Mutating a nanobody against fibrinogen silencer binding protein

The target was fibrinogen silencer binding protein from Cyprinidae, possibly a single domain of it: MVGKARSSNFTLSEKLDLLRLVQPHIRILEEHTNKHAVIVDKNRCWDSIAERYNSFGGERPPRTAQGLRTLYKRLKESAKQEVLQRSHAQPEYRGSISEPTKRIMEMIPQLFHVGDKEPNPIRVQQF

The starting nanobody, numbered sequentially along the chain, was: EVQLVESGGGLVQAGGSLRLSCVASGIIIPGRILAWYRQPPGNERDWVATIHGDKTKAADSVKGRFTVSRDNAKNTLYLQMNSLEPEDTATYYCWDAKGDIWGQGTLVTVSS

The two are predicted to dock like this:
């Protein structure tokens, strides 16, 4: 059967749970080389994240490793867009930053290179 | 060759009970995250219940009425459905989360 097998949209709680599970693995998950060992480590990591995601949390549908990996990608892109749009808004129209975006800003500050394509000089591994 | 095969579907009156089976081959069920889904006629698949180890979860619409379990010796997942309602009419599928593998489905029809 090839039919679509998914639940409704991810809730805020599901998004935050995923980010909590991703956080300890940021170093490997944000490693961008295409070496075989890195690819294997990332895949193993996503399998572990999916297992833990499906073992805990409230009454919710289980998700595949690929589904969670895709959500993570979308959360990063949405965070970039939210921050960009807020930087262009007039001060009186700026809303608060969403909680998933706040978490991503804390976890991967280099994703938000303001006026500079280089990584944030204060790197996470140094702390 | 991972295969999941559902059985036990059929016609049942509202208020009745039915037990579905999902026999697995090519994987070992203990320790895996396995789930039941259902597809009502003309609709998308909806999550029903999940088992992982000794823990189970169920959708609100079936909580208290449906129980998921497994028999490790037979490598089989079960769905016990009680207090059936016409809205439970669907094709029921089992699913292995790690492999993203689906069974062929078994039809359950609940008459008023």
């Amino acid at each position: 059967m090839v039919g679509k097998a998914r639940s409704s949209n991810f809730t805020l709680s599901e998004k935050l749970d995923l980010l909590r599970l991703v956080q300890p693995h940021i170093r490997i998950l944000e490693e961008h080389t295409n070496k075989h060992a890195v690819i294997v480590d990332k895949n193993r990591c996503w399998d572990s994240i999916a297992e833990r995601y499906n073992s805990f949390g409230g009454e919710r549908p289980p998700r595949t490793a690929q589904g969670l990996r895709t959500l993570y990608k979308r959360l990063k892109e949405s965070a970039k867009q939210e921050v960009l749009q807020r930087s262009h808004a007039q001060p009186e129209y700026r809303g608060s930053i969403s909680e998933p975006t706040k978490r991503i800003m804390e976890m991967i500050p280099q994703l938000f290179h303001v006026g500079d394509k280089e990584p944030n000089p204060i790197r996470v591994q140094q702390f | 060759e991972v295969q999941l095969v559902e059985s036990g579907g059929g016609l049942v009156q509202a208020g009745g009970s039915l037990r579905l089976s999902c026999v697995a081959s090519g994987i070992i069920i203990p320790g895996r995250i396995l789930a039941w889904y259902r597809q009502p006629p003309g609709n998308e698949r909806d999550w029903v219940a999940t088992i992982h180890g000794d823990k189970t979860k169920a959708a609100d619409s079936v909580k208290g009425r449906f129980t998921v379990s497994r028999d490790n010796a037979k490598n089989t997942l079960y769905l016990q459905m009680n207090s059936l309602e016409p809205e439970d009419t669907a094709t029921y599928y089992c699913w292995d989360a790690k492999g993203d593998i689906w069974g062929q489905g078994t039809l359950v029809t609940v008459s008023s």

All structures and outcomes here were computed, and none was confirmed by experiment.

The Lys55Gln + Lys57Asp mutant was predicted to bind worse than the starting design. The binder's Lys55 had only grazed target Ser55, but Lys57, also in CDR2, had hydrogen-bonded to the backbone of target Asn54 and Phe56 and lain against Glu59. Aspartate may have been repelled by that glutamate, though the mutant could not be placed reliably and neither mutation was isolated.

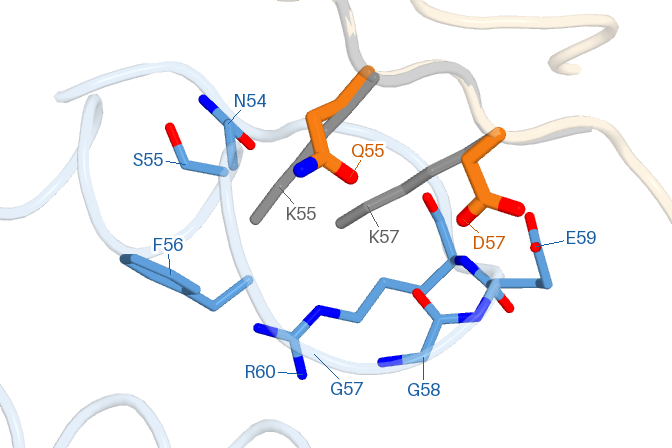
Lys55Gln + Lys57Asp laid onto the earlier pose near target Asn54 to Arg60, with old side chains gray, new ones orange and target residues blue. Only one of the repeated predictions is pictured each time, with dashes for its possible hydrogen bonds; the description keeps to bonds found in a majority of the models.

With Ile33Leu + Lys57Gly introduced, the modelled interaction persisted about unaltered. In CDR1, leucine kept isoleucine's contact with target Asn54 and traded Glu51 for Pro62. Glycine gave up the lysine's hydrogen bonds and merely brushed target Gly58. The binder shifted, losing the hydrogen bonds from His52 to target Ser55 and from the Ala58 backbone to target Glu59. Gains and losses may have cancelled.

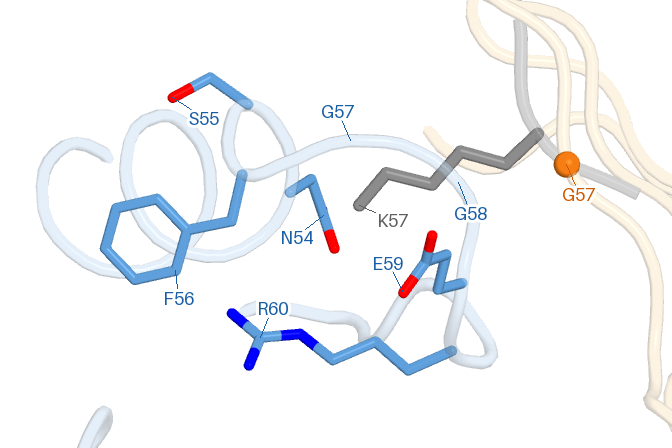
Lys57Gly beside target Asn54 to Arg60.

Carrying Thr50Tyr, the nanobody was predicted to be a weaker binder. This CDR2 threonine had rested against target Pro62, and the mutant had no dependable placement. An aromatic ring was probably too bulky for the space.

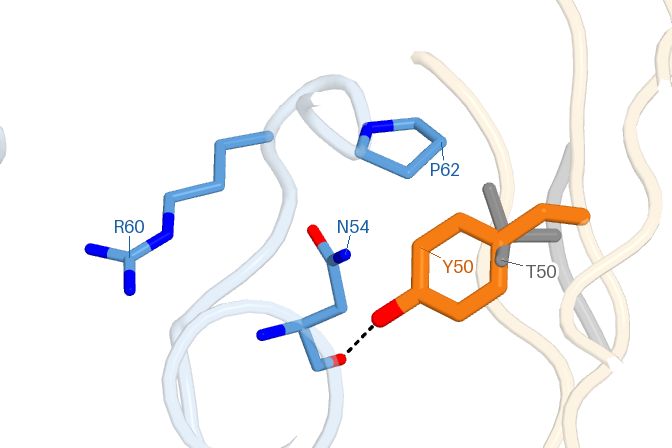
Thr50Tyr with target Asn54, Arg60 and Pro62.

The model suggested that Ile33Leu alone raised affinity, and it became the working design. Leucine again lay against target Asn54 and Pro62, leaving Glu51, while the binder's His52 lost its hydrogen bond to target Ser55. A proline ring is plausibly a better partner than glutamate for an aliphatic side chain. The result also implied that Lys57Gly had offset this benefit earlier.

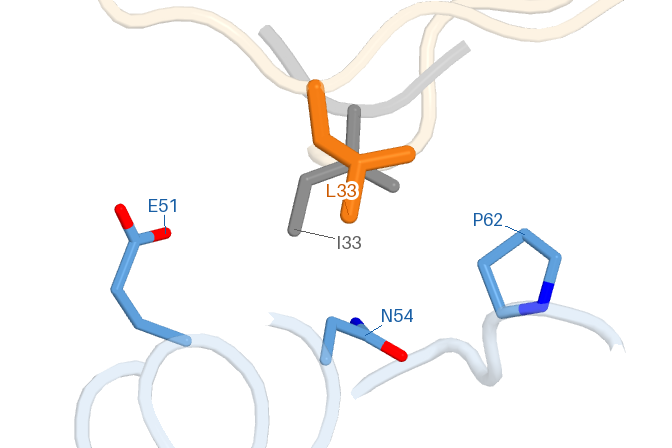
Ile33Leu with target Glu51, Asn54 and Pro62.

The Leu33His + Asp100Gly mutant was predicted to bind far worse than the working design. It put a polar ring where leucine had met target Asn54 and Pro62, and removed the CDR3 side chain that leaned on target Thr64. No trustworthy complex emerged, and either change could have been responsible.

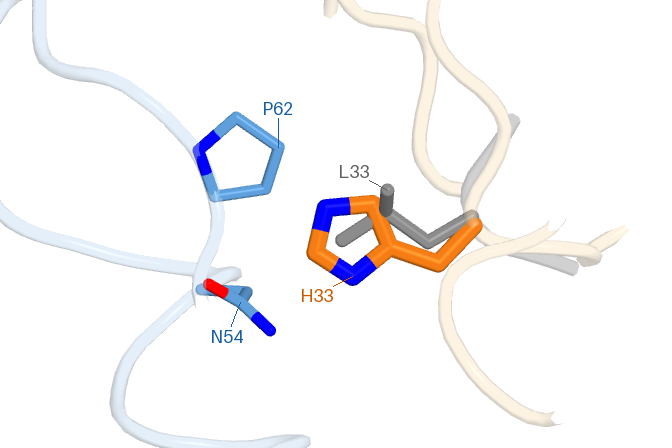
Leu33His laid onto the earlier pose beside target Asn54 and Pro62.

Once His52Asn was introduced, the computed interaction stayed much the same, and the mutation was not kept. In the working design this CDR2 histidine hydrogen-bonded to target Glu51 and lay against Asn54 and Ser55, whereas asparagine only skimmed the latter pair. The histidine's contacts apparently contributed little.

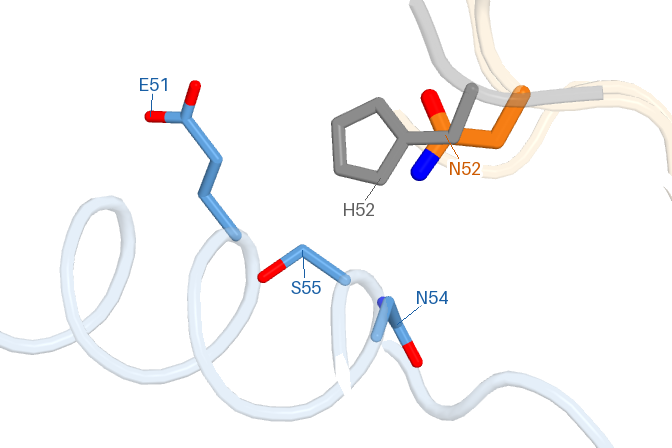
His52Asn with target Glu51, Asn54 and Ser55.

With Thr50Leu, the nanobody was expected to be a far weaker binder. Thr50 made only slight contact with target Pro62 in the working design, yet with leucine there the binding mode became uncertain. Together with the tyrosine result, this suggested little room for a larger side chain, or a need for threonine's own shape or hydroxyl.

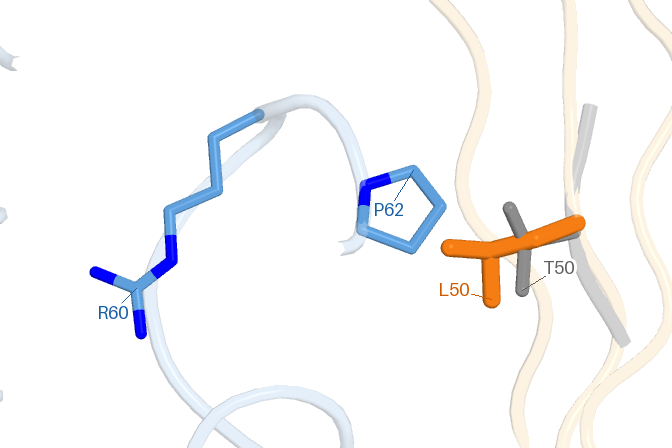
Thr50Leu with target Arg60 and Pro62.

Gly31Asp + Ala97Ile left predicted affinity about where it was, and neither was retained. Position 31 in CDR1 made no lasting contact with either side chain. In CDR3, Ala97 had just reached target Thr64, and isoleucine settled against both Pro62 and Thr64. However, the binder's Trp95 lost contact with target Pro62, and His52 let go of target Glu51 and Ser55. The added bulk seemed to redistribute contact without a net gain.

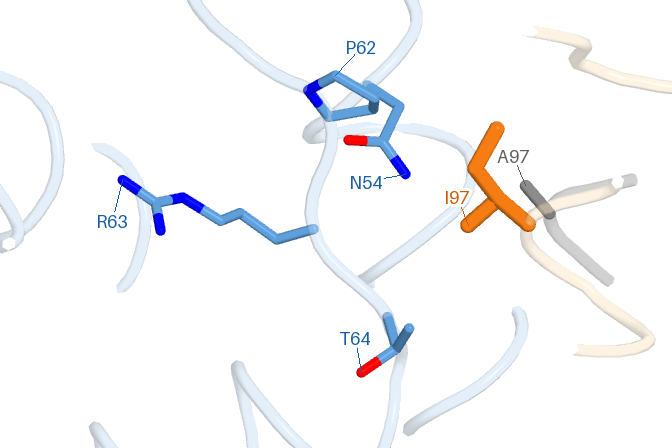
Ala97Ile with target Asn54, Pro62, Arg63 and Thr64.

The Lys57Val + Ala97Asn mutant was predicted to bind better and became the working design. Valine kept the contact with target Glu59, shedding the lysine's hydrogen bonds to the target backbone but also its positive charge near target Arg60. Asn97 made a new hydrogen bond to the backbone of target Arg63. Elsewhere, the binder's Asp60 came close to the like-charged target Glu59, the Ala58 hydrogen bond to that glutamate disappeared, and His52 left target Ser55. Relief of repulsion at 57, the new bond at 97, or both may have outweighed these costs.

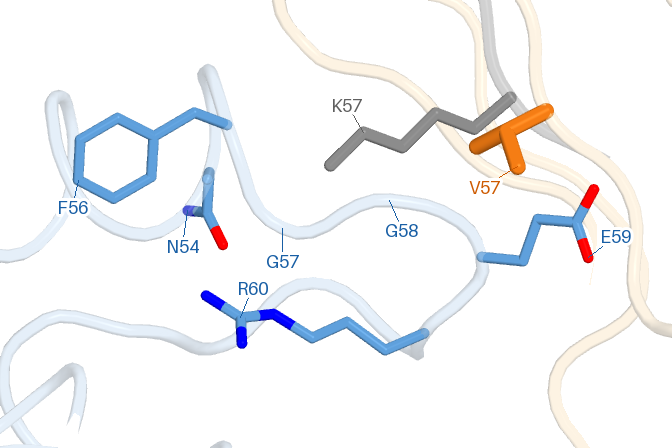
Lys57Val beside target Asn54 and Phe56 to Arg60.

Once Ala35Pro + Ala58Arg was introduced, the modelled interaction weakened sharply, leaving no reliable binding mode. The alanines had made only glancing contacts, Ala35 in CDR1 with target Pro62 and Ala58 in CDR2 with target Glu59, which explains little. Proline may have distorted the strand, or arginine may have crowded the interface.

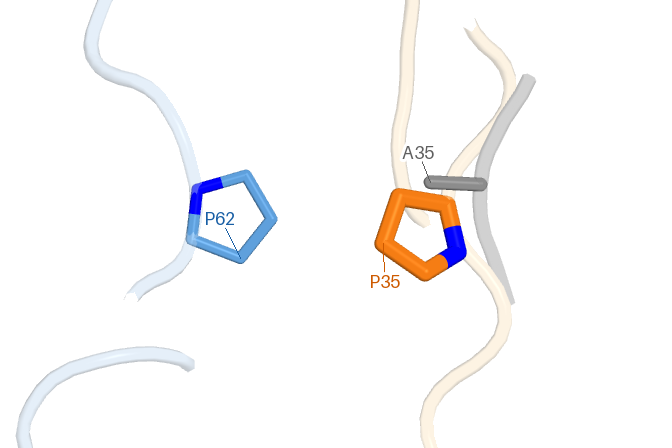
Ala35Pro beside target Pro62.

Carrying Val57Arg + Asn97Pro, the nanobody was predicted to be a much weaker binder. Arginine left target Glu59 to lie against Phe56 and hydrogen-bond to the Ser55 backbone, and the binder's Asp60 moved away from Glu59. Proline touched target Pro62 but, having no hydrogen-bond donor, lost the link to the Arg63 backbone. That loss was a plausible cause, though inseparable from the change at 57.

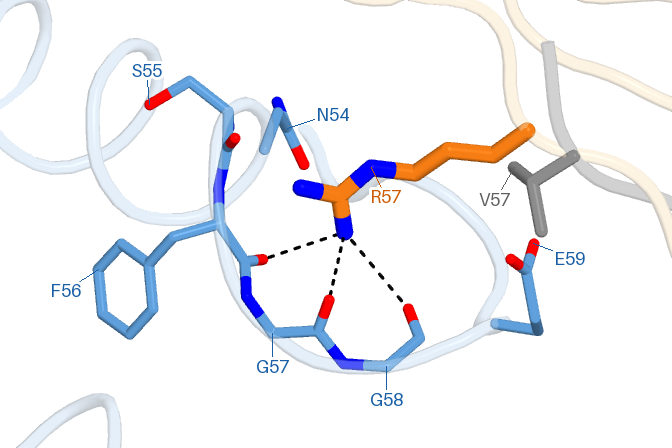
Val57Arg beside target Asn54 to Glu59.

The model suggested that Pro30Ser + His52Asn raised affinity, and both entered the working design. Position 30 in CDR1 had no stable contact before or after. His52 had by then lost steady contact too, and asparagine only brushed target Asn54 and Ser55, so the contacts did not explain the gain. Serine may have relaxed the loop, or asparagine, neutral earlier, may have suited the new background.

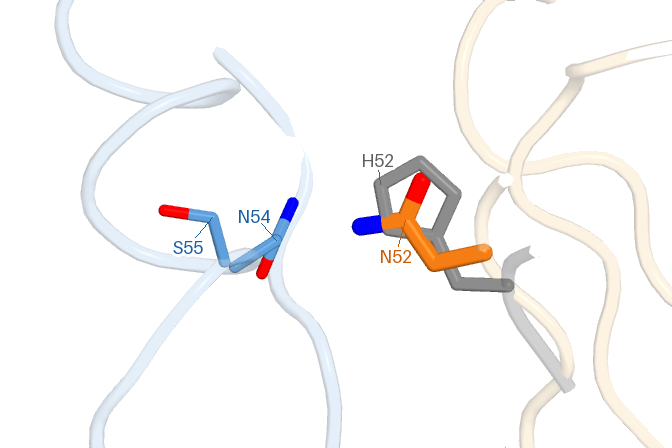
His52Asn with target Asn54 and Ser55.

The Asn52Val + Trp95Met mutant was predicted to bind far worse and could not be positioned with any confidence. Trp95 in CDR3 had covered target Pro62 and Thr64, and a flexible methionine would struggle to replace that broad ring. Valine also removed the polar group near target Asn54 and Ser55, so the loss could not be assigned to the tryptophan alone.

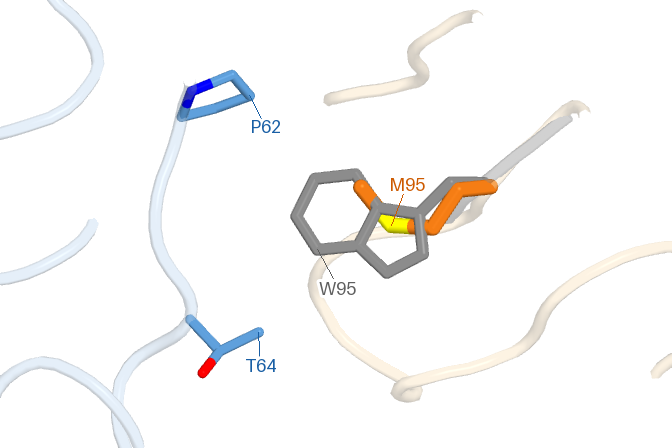
Trp95Met laid onto the earlier pose beside target Pro62 and Thr64.

With Asn52Ile introduced, the computed interaction weakened. Isoleucine grazed target Ser55 but no longer Asn54, and the binder shifted, its Lys55 gaining a hydrogen bond to the target Ser55 backbone. A branched hydrophobic residue appeared ill suited to this polar helix end, which may also have counted against valine.

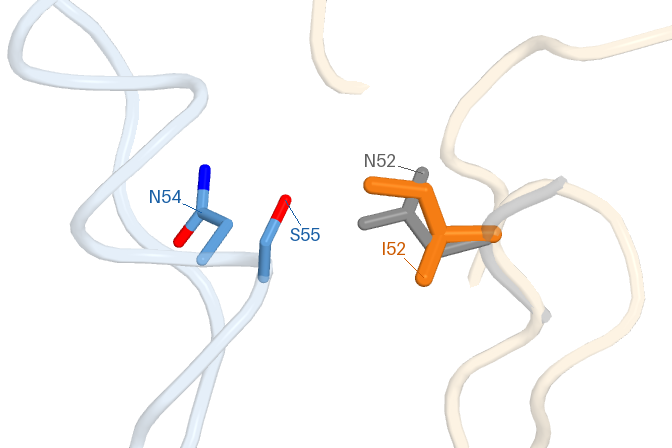
Asn52Ile with target Asn54 and Ser55.

With Leu33Ile + Val57Arg, the nanobody was expected to be a far weaker binder. Isoleucine kept target Asn54 but lost Pro62, while arginine stayed against Glu59. The framework Glu44 also lost its salt bridge to target Arg6. Other changes looked helpful: the binder's Thr50 met target Pro62, Asn52 hydrogen-bonded to the target Asn54 backbone, and Ala58 regained its bond to target Glu59 as Asp60 withdrew. These evidently did not compensate. Undoing the leucine probably hurt, and arginine may have added to the cost.

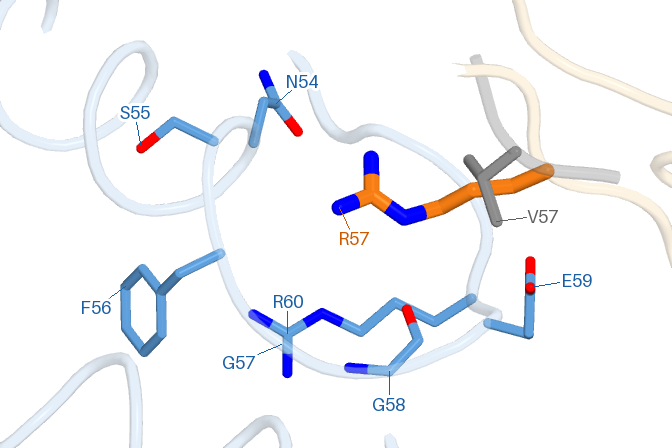
Val57Arg beside target Asn54 to Arg60.

Val57Ser + Asn97Asp left predicted affinity far lower, with no credible placement on the target. Serine offered less nonpolar surface than valine had presented to target Glu59. Aspartate resembles asparagine in shape but cannot donate a side-chain hydrogen bond, which the link to the target Arg63 backbone may have required. Either could have caused the drop.

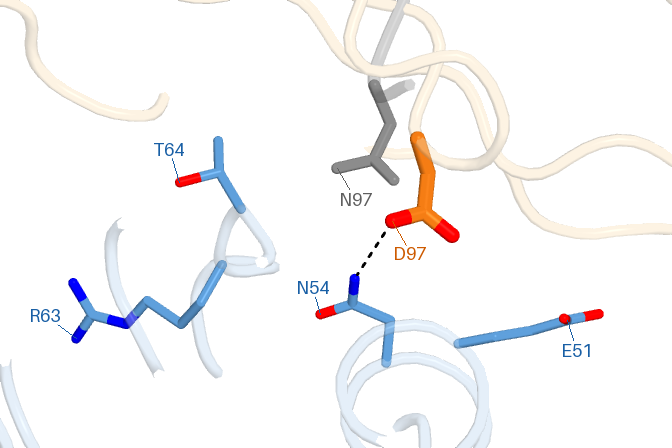
Asn97Asp with target Glu51, Asn54, Arg63 and Thr64.

The best design overall carried Pro30Ser + Ile33Leu + His52Asn + Lys57Val + Ala97Asn. It was predicted to bind far better than the start, although its modelled interface was only moderately certain. Its sequence was: EVQLVESGGGLVQAGGSLRLSCVASGIIISGRLLAWYRQPPGNERDWVATINGDKTVAADSVKGRFTVSRDNAKNTLYLQMNSLEPEDTATYYCWDNKGDIWGQGTLVTVSS

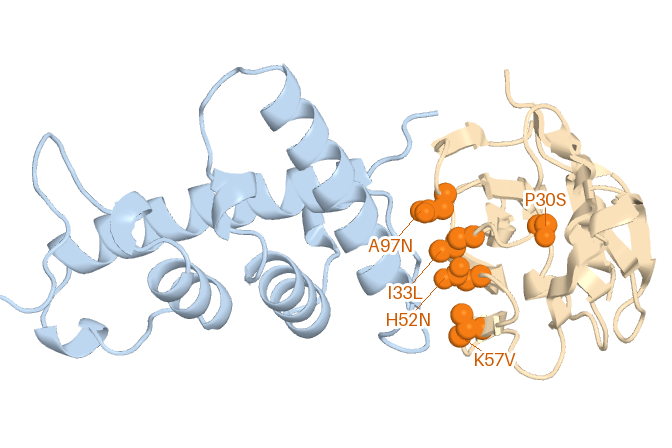
The final complex, with the target pale blue, the binder pale orange and side chains that differ from the start as orange spheres.

The predictions favored a binder that covered the target's loop from Glu59 to Thr64, with nonpolar side chains gathered around Pro62. On the binder, that meant leucine at 33, the only gain traced to a single mutation, with Trp95 against target Pro62 and Thr64 and the framework Trp47 along target Glu59 to Pro62. Valine at 57 against target Glu59 and asparagine at 97 bonding to the target Arg63 backbone were favored as a pair. The binder's Asp100 touched target Thr64, and its Glu44 and Lys63 formed salt bridges with target Arg6 and Glu59 respectively, though these framework positions, like Trp47, were never varied. Binder position 50 was best left as a small threonine, and 52 polar.

The predictions argued against larger side chains at binder position 50, branched hydrophobic ones at 52 and probably glycine at 57. Less directly, since each came with another mutation, they disfavored histidine at 33, proline at 35, arginine, aspartate or serine at 57, arginine at 58, methionine at 95, proline or aspartate at 97, and glycine at 100.